The target was an HIT domain from Succinivibrionaceae: MSDCMYCEENDKLKSLMIKICDLSFSTLYLFKDQNHKGRCIVACKKHVNEIFELSDEERNMFFADVAKVAKAQKELFGANKINYGIFGDKMPHFHVHMVPKYEGALQWGGFFNDAGITPKHLSDEEYAALMDKIKAAVL

The starting binder was this nanobody, numbered sequentially along its chain: EVQLVESGGGLVQPGRSLTLSCAASGSIANVPFLGWYRQAPGKQRELVAAIVRTNKNYADSVKGRFTISRDNAKNSIYLQMNSLRPEDTALYYCARDTPENPYRYYWGQGTQVTVSS

This is the structural model for those sequences.
């Protein structure tokens, strides 16, 4: 696992996201590209490559964390829907993209993706405020 | 521009109680996020308690001892602090959301709480 950015919490991870807090069976990160306002990553605390490698209890705990984050995103940001993306072709450590979506805004009605879209980065103060609110909402 | 003014801090003995107040210059009725934070010397600011819509959330260190509340008619947010401990010593700030910009919120100037024998 020495090359896993989630296990190591290495500079590659830090270039993409900022750690908000630990949850029951996951780590919650704020995605640095905020084109989808409030976008987060919920990464499994245990390094598994596929969801069937988790026990029923572990899987239930992880998806309870996912539900908690989704509720926080909806309440804080007024998202019309949350999109949940589980991929991992290039980063097998189990994680979920938590992508709030808004009617009439970017990629409503389609798949979220980053292709051809300039990243929307925030100031340090803006990231800190967003992280503080999300952390408060998931307690 | 909204202003937040904290009050009610002071020096108290361990085991005692304090009520902090935060007066907002504008309406808080439809604000999604209201919170109390604290910062001890040499430490990072940490969340104490929050109201997210209708849900009240607390840091583990204060759960069962502190209660957050709001009074929309008075545009005020409160923190009732019971069973105070020396580790609760800090500058306490209130914060609220900004409807215009979700990436920012308003802060107060803070009120000092010191718990010592």
């Amino acid at each position: 696992m020495s090359d896993c950015m989630y296990c190591e919490e290495n500079d590659k991870l830090k270039s993409l996201m900022i750690k908000i807090c630990d949850l029951s069976f996951s780590t919650l990160y704020l995605f640095k590209d905020q084109n989808h306002k409030g976008r987060c990553i919920v990464a499994c605390k245990k390094h598994v490559n596929e969801i069937f490698e988790l026990s029923d209890e572990e899987r239930n705990m992880f998806f309870a964390d996912v539900a908690k984050v989704a509720k926080a995103q909806k309440e804080l940001f007024g998202a019309n829907k949350i999109n949940y993306g589980i991929f991992g072709d290039k980063m097998p450590h189990f994680h979920v993209h938590m992508v709030p979506k808004y009617e009439g805004a970017l990629q409503w009605g389609g798949f979220f993706n980053d292709a051809g879209i300039t990243p929307k980065h925030l100031s340090d103060e803006e990231y800190a405020a967003l992280m503080d609110k999300i952390k408060a909402a998931v307690l | 521009e909204v202003q937040l003014v904290e009050s009610g801090g002071g020096l108290v003995q361990p085991g005692r109680s304090l009520t902090l107040s935060c007066a907002a210059s504008g309406s808080i009725a439809n604000v999604p996020f209201l919170g109390w934070y604290r910062q001890a010397p040499g430490k990072q600011r940490e969340l104490v308690a929050a109201i997210v819509r209708t849900n009240k959330n607390y840091a583990d260190s204060v759960k069962g001892r502190f209660t957050i509340s709001r009074d929309n008619a008075k545009n005020s947010i409160y923190l009732q602090m019971n069973s105070l401990r020396p580790e609760d010593t800090a500058l306490y700030y209130c914060a609220r959301d900004t409807p215009e910009n979700p990436y920012r919120y308003y802060w107060g100037q803070g009120t000092q709480v010191t718990v010592s024998s």

All structures and binding effects here were computed, and only experiments could confirm them.

The first mutant swapped N to V at binder position 57 in CDR2 and P to W at 102 in CDR3. N57 had hydrogen-bonded to the target's A136 backbone and touched L139, while P102 had rested on target K37 and bonded to K133 through its own backbone. Predicted affinity decreased sharply from the starting design, which remained the incumbent. No reliable pose emerged, perhaps because valine lacked a polar group or tryptophan crowded the site.

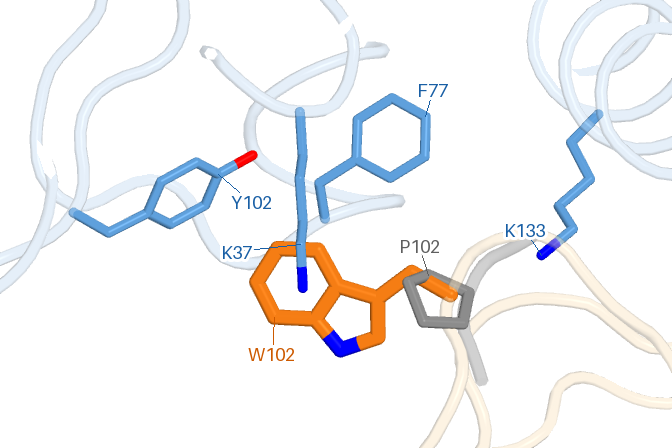
P (gray) to W (orange) at binder position 102, with target K37, F77 and K133 in blue. Each close-up shows one of several predicted models, with close polar atoms joined by dashes; the description keeps to bonds found in a majority of the models.

The second mutant swapped P to L at position 32 in CDR1 and R to K at 53 in CDR2. P32 had grazed target E75 and L76; R53 had lain against E75, hydrogen-bonding to its backbone. The model expected binding to hold, and the incumbent stayed. L32 settled against L76 while K53 lost the hydrogen bond, possibly an even trade.

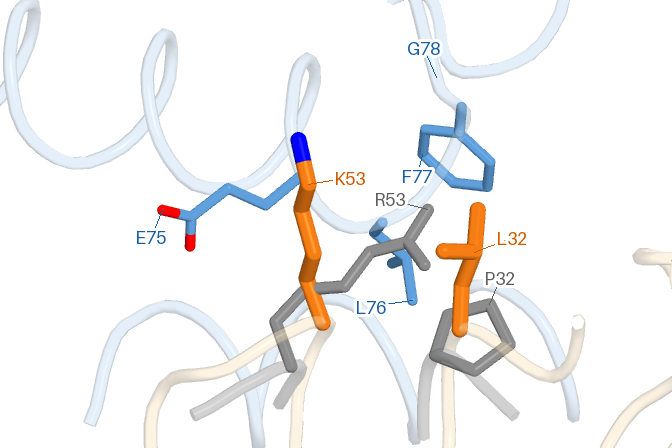
P to L at 32 and R to K at 53, with target E75 and L76.

In CDR3, D to H at position 97 came with Y to D at 103. D97 had formed a salt bridge with target K133, and Y103 had covered target K37, L122, E126 and L130. The pair appeared to impair modelled binding severely. The binder could not be placed with confidence, plausibly for want of the charge pair, the broad aromatic contact or both.

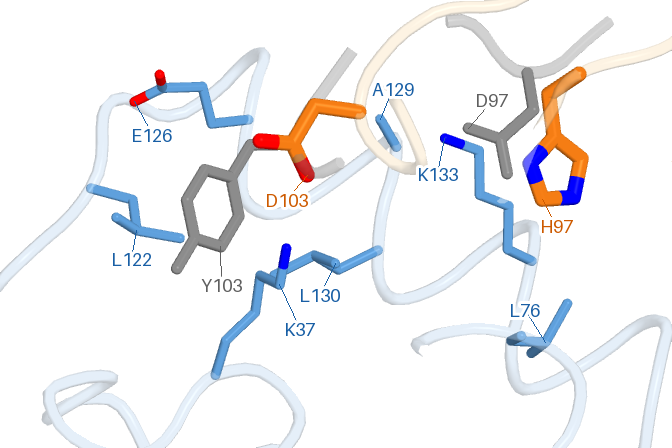
D to H at 97 and Y to D at 103, with target K37, L122, E126, L130 and K133.

Next came F to E at position 33 in CDR1 and N to L at 57. F33 had leaned on target L76, K133 and A136, and N57 had bonded to A136. Predicted affinity decreased relative to the incumbent. The pose was uncertain, but glutamate may have been costly to bury, and leucine's side chain could not form a hydrogen bond.

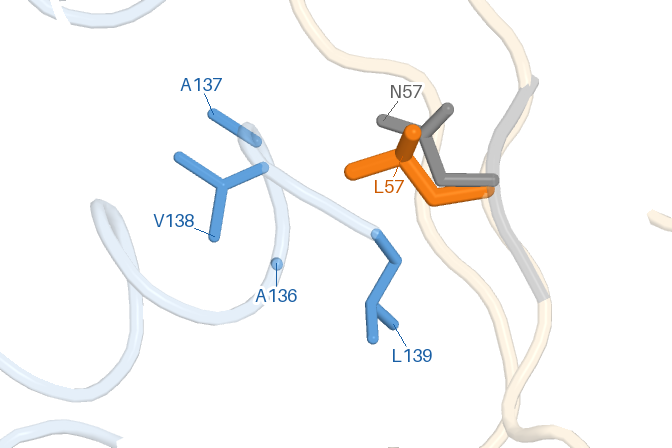
N to L at 57, laid onto the incumbent's pose beside target A136 and L139.

N to L at position 57 was then paired with N to K at 55, replacing CDR2 hydrogen-bond partners of target A136 and E75, respectively. The model expected binding to fall. Although lysine could in principle pair with E75, no dependable pose resulted. A nonpolar residue at 57 was a recurring suspect, though never tested alone.

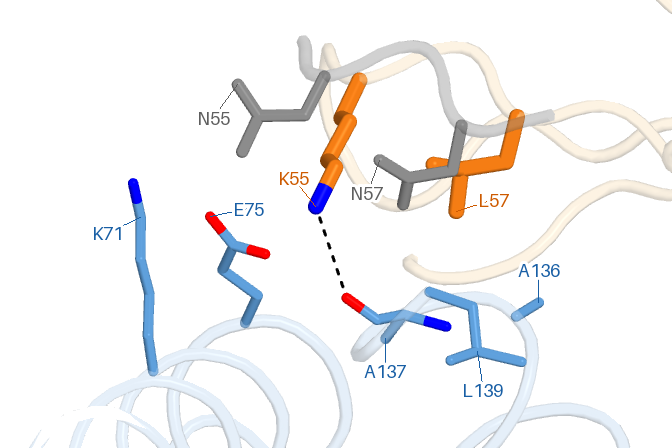
N to K at 55 and N to L at 57, with target K71, E75 and A136.

Another mutant swapped N to S at position 57, beside target A136 and L139, and E to N at 100, a CDR3 site with no stable contact. The swaps appeared to improve computed binding greatly, and this mutant became the incumbent. S57 kept the backbone hydrogen bond and nestled against A136, while N100 stayed free. Binder P32 gained contact with target L76, and framework Y37 and L47 made new contacts with target D132. Binder F33 and L47 left A136, and L47 also left L139. The shorter polar side chain may have let the binder reseat itself, though neither swap was isolated.

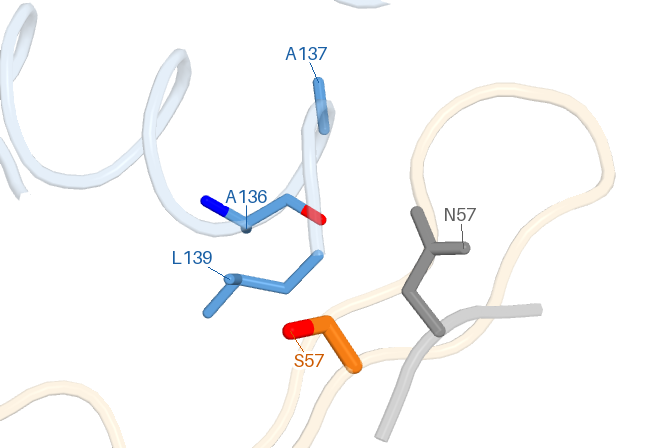
N to S at 57, with target A136, A137 and L139.

On that background came F to E at position 33 and P to D at 102. F33 had touched target L76 and K133; P102 had met target K37, F77 and K133. Predicted affinity decreased steeply. No trustworthy pose was found, suggesting that nearby lysines did not compensate for putting acids at these packing sites.

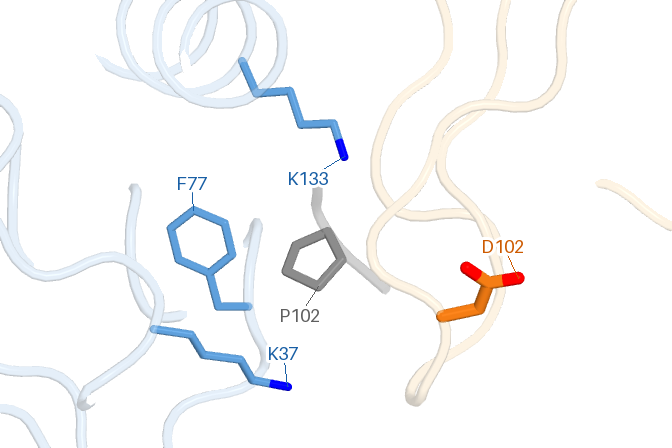
P to D at 102, laid onto the incumbent's pose beside target K37, F77 and K133.

In CDR3, T to V at position 98 accompanied Y to L at 105. T98 had made no lasting contact, whereas Y105 had lain on target A129 and K133 and hydrogen-bonded to the A129 backbone. The model expected binding to rise, and both swaps joined the incumbent. L105 kept the packing without the hydrogen bond, and V98 stayed off the target. Binder Y103 reached target K120, the R104 backbone bonded to target K133, and F33 left target L76. Leucine may have fitted the helix better, or valine may have shaped the loop.

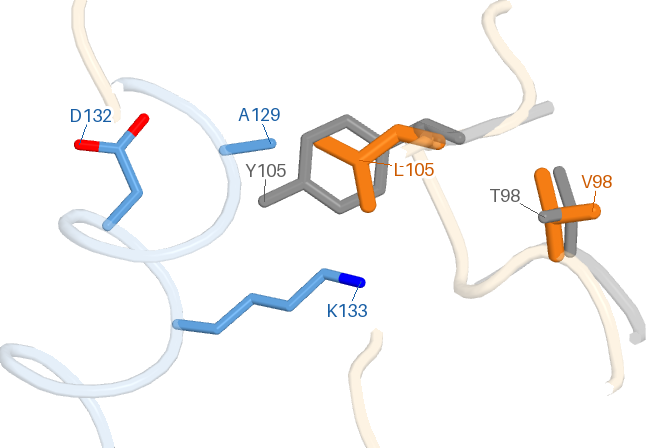
T to V at 98 and Y to L at 105, with target A129, D132 and K133.

The next swaps were N to H at position 55, which by then only brushed target E75, and N back to E at the free position 100. Modelled binding appeared unaffected, and neither was kept. H55 bonded to the backbones of target A136 and L139 and touched A137, yet these contacts brought no evident benefit. E100 remained free, and its tolerated return hinted that S57 had mattered more in the earlier pair.

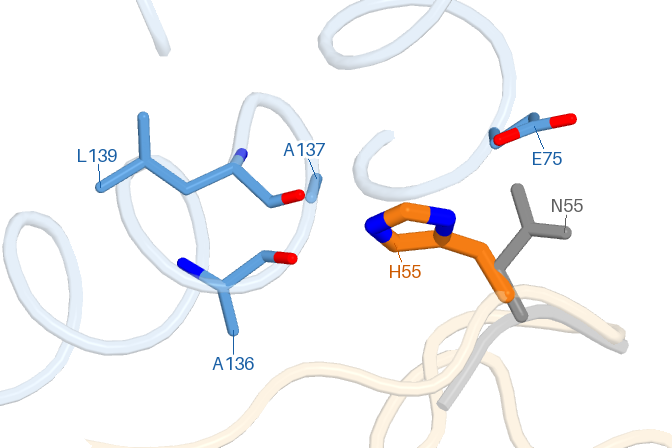
N to H at 55, with target E75, A136, A137 and L139.

R to Y at position 53 and D to W at 97 replaced the partners of target E75 and K133, respectively. Against the incumbent, predicted affinity decreased greatly. The model settled on no firm pose; loss of the salt bridge was a plausible cause, as was the bulk of either ring.

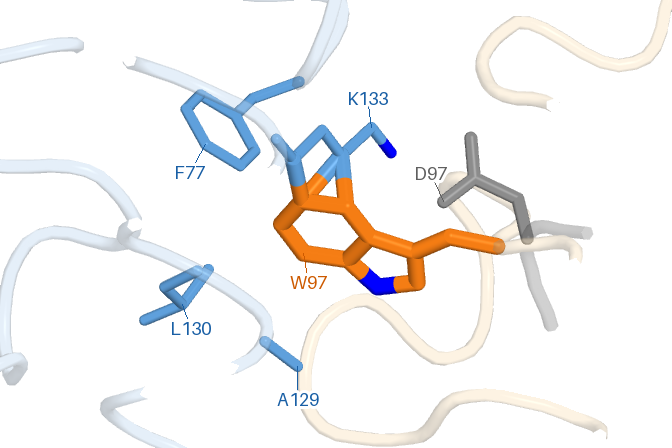
D to W at 97, with target F77, A129, L130 and K133.

P to V at position 102 came with R to P at 104. Both old residues had bonded to target K133 through their backbones, and P102 had also touched target K37 and F77. The model expected binding to fall. V102 preserved its contacts, but P104 lost the bond and only skimmed target E126 and A129, while binder Y103 left target K120. Proline at 104 probably constrained the loop unfavorably.

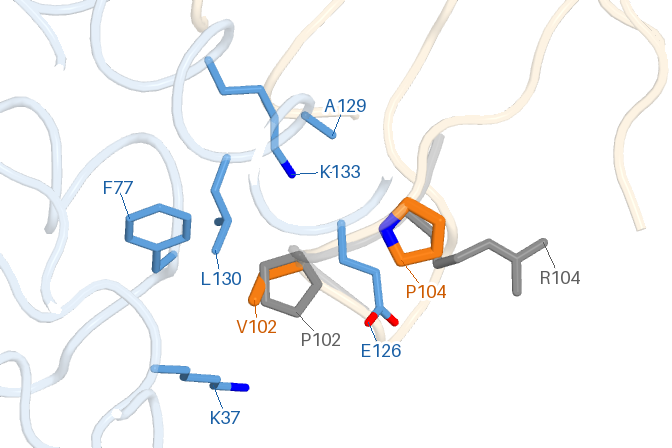
P to V at 102 and R to P at 104, with target K37, F77, E126 and K133.

A further mutant swapped P to V at position 32, which had touched target L76, and R to K at 104, which had bonded to target K133. The pair appeared to have no effect on computed binding and was not retained. Both contacts survived, consistent with valine being similarly compact and lysine preserving the backbone's shape.

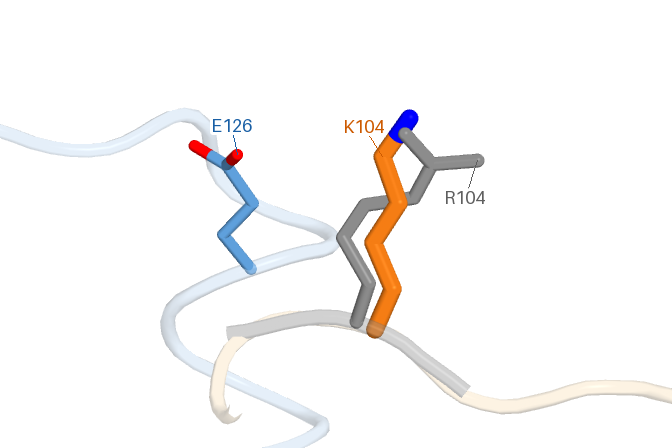
R to K at 104, with target E126.

D to R at position 97 and Y to W at 103 altered the salt bridge to target K133 and the ring spanning target K37, K120, L122, E126 and L130. Predicted affinity decreased sharply. No pose was reliable enough to inspect, but arginine probably repelled K133, and tryptophan may have been too large.

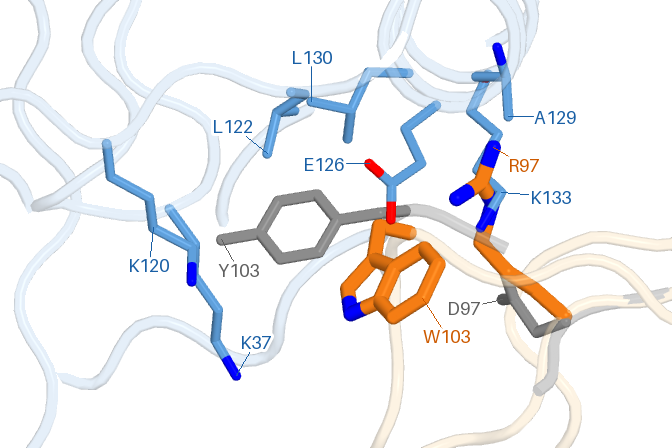
D to R at 97 and Y to W at 103, laid onto the incumbent's pose beside target K37, L122, L130 and K133.

F to E at position 33 was next combined with P to Y at 102. Both old residues had contacted target K133, with P102 also against K37 and F77. The model expected binding to fall steeply, and the placement was uncertain. Tyrosine may have overfilled a site that accepted valine, though glutamate at 33 had accompanied earlier losses too.

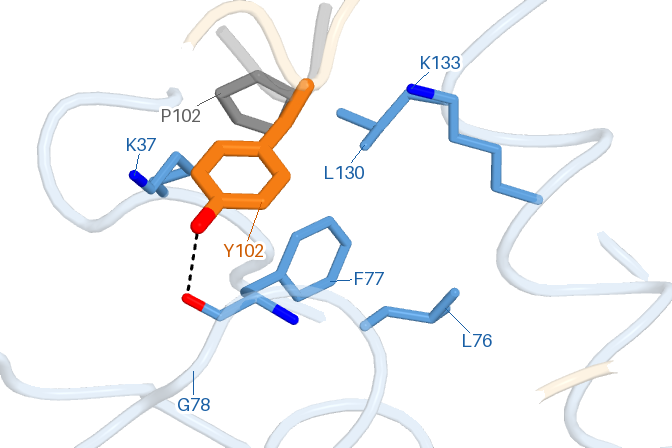
P to Y at 102, with target K37, F77 and K133.

N to D at position 101, which had grazed target K133, came with P to V at 102, the neighbor of target K37, F77 and K133. Modelled binding appeared unchanged, so the incumbent stood. D101 stayed peripheral, V102 kept proline's contacts and added target L130, and binder Y103 bonded to the target's Q34 backbone. This tolerance of valine further implicated proline at 104 in the earlier decline.

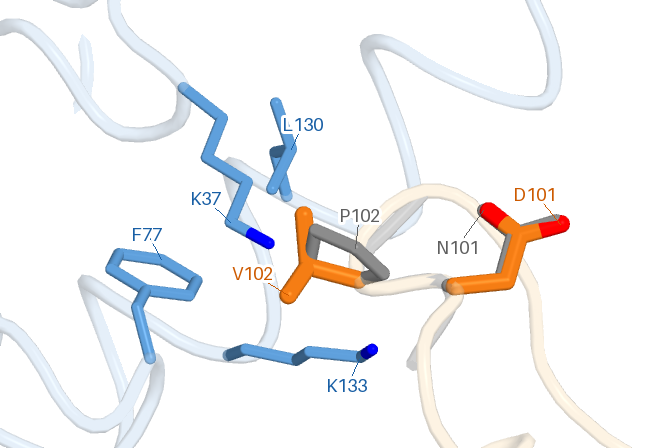
N to D at 101 and P to V at 102, with target K37, F77, L130 and K133.

P to Y at position 32 and D to Q at 97 changed the residues meeting target L76 and K133, respectively. Predicted affinity decreased greatly. Y32 scarcely reached target E75, and Q97 bonded to the L76 backbone instead of pairing with K133. Binder R53 lost its hydrogen bond to E75, and S57 its packing against target A136. The missing negative charge fitted every loss involving position 97, though tyrosine's bulk could have contributed.

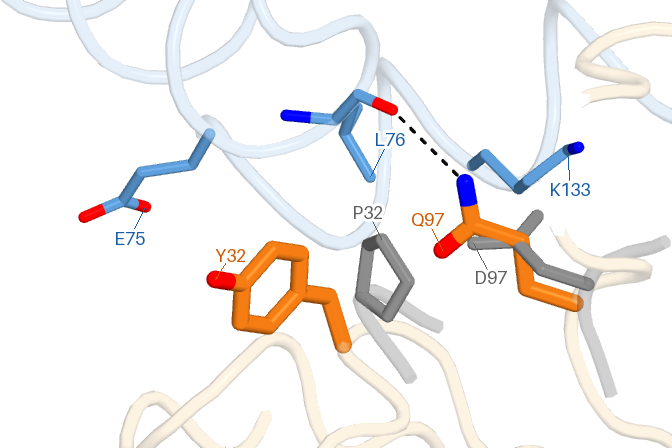
P to Y at 32 and D to Q at 97, with target E75, L76 and K133.

The best design carried N to S at position 57, T to V at 98, E to N at 100 and Y to L at 105. It had a confidently modelled interface and was predicted to bind far better than the start: EVQLVESGGGLVQPGRSLTLSCAASGSIANVPFLGWYRQAPGKQRELVAAIVRTNKSYADSVKGRFTISRDNAKNSIYLQMNSLRPEDTALYYCARDVPNNPYRLYWGQGTQVTVSS

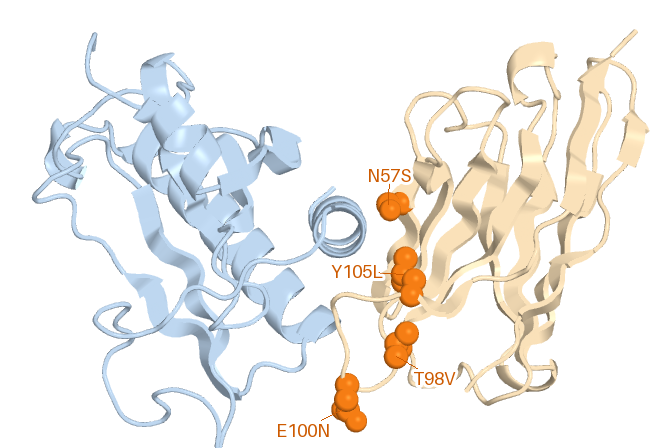
The final complex, with the target pale blue, the binder pale orange and the swapped side chains as orange spheres.

Overall, the predictions favored a binder built around target K133, with aspartate at binder position 97 for the salt bridge, backbone hydrogen bonds from 102 and 104, and packing from F33 and L105. They also favored compact proline or valine at 102, tyrosine at 103 across the target's L122 and L130 patch, and small, polar serine at 57 against target A136. Binder P32, V52 and R53 covered the target's E75 and L76, while framework Y37 and L47 met target D132. Binder positions 100 and 101 tolerated the swaps tried, as 32 did leucine or valine and 104 did lysine. Because swaps came in pairs, individual blame remained an inference, but the predictions argued against losing the charge at 97, replacing Y103, or placing glutamate at 33, nonpolar residues at 57, aromatics or an acid at 102, or proline at 104.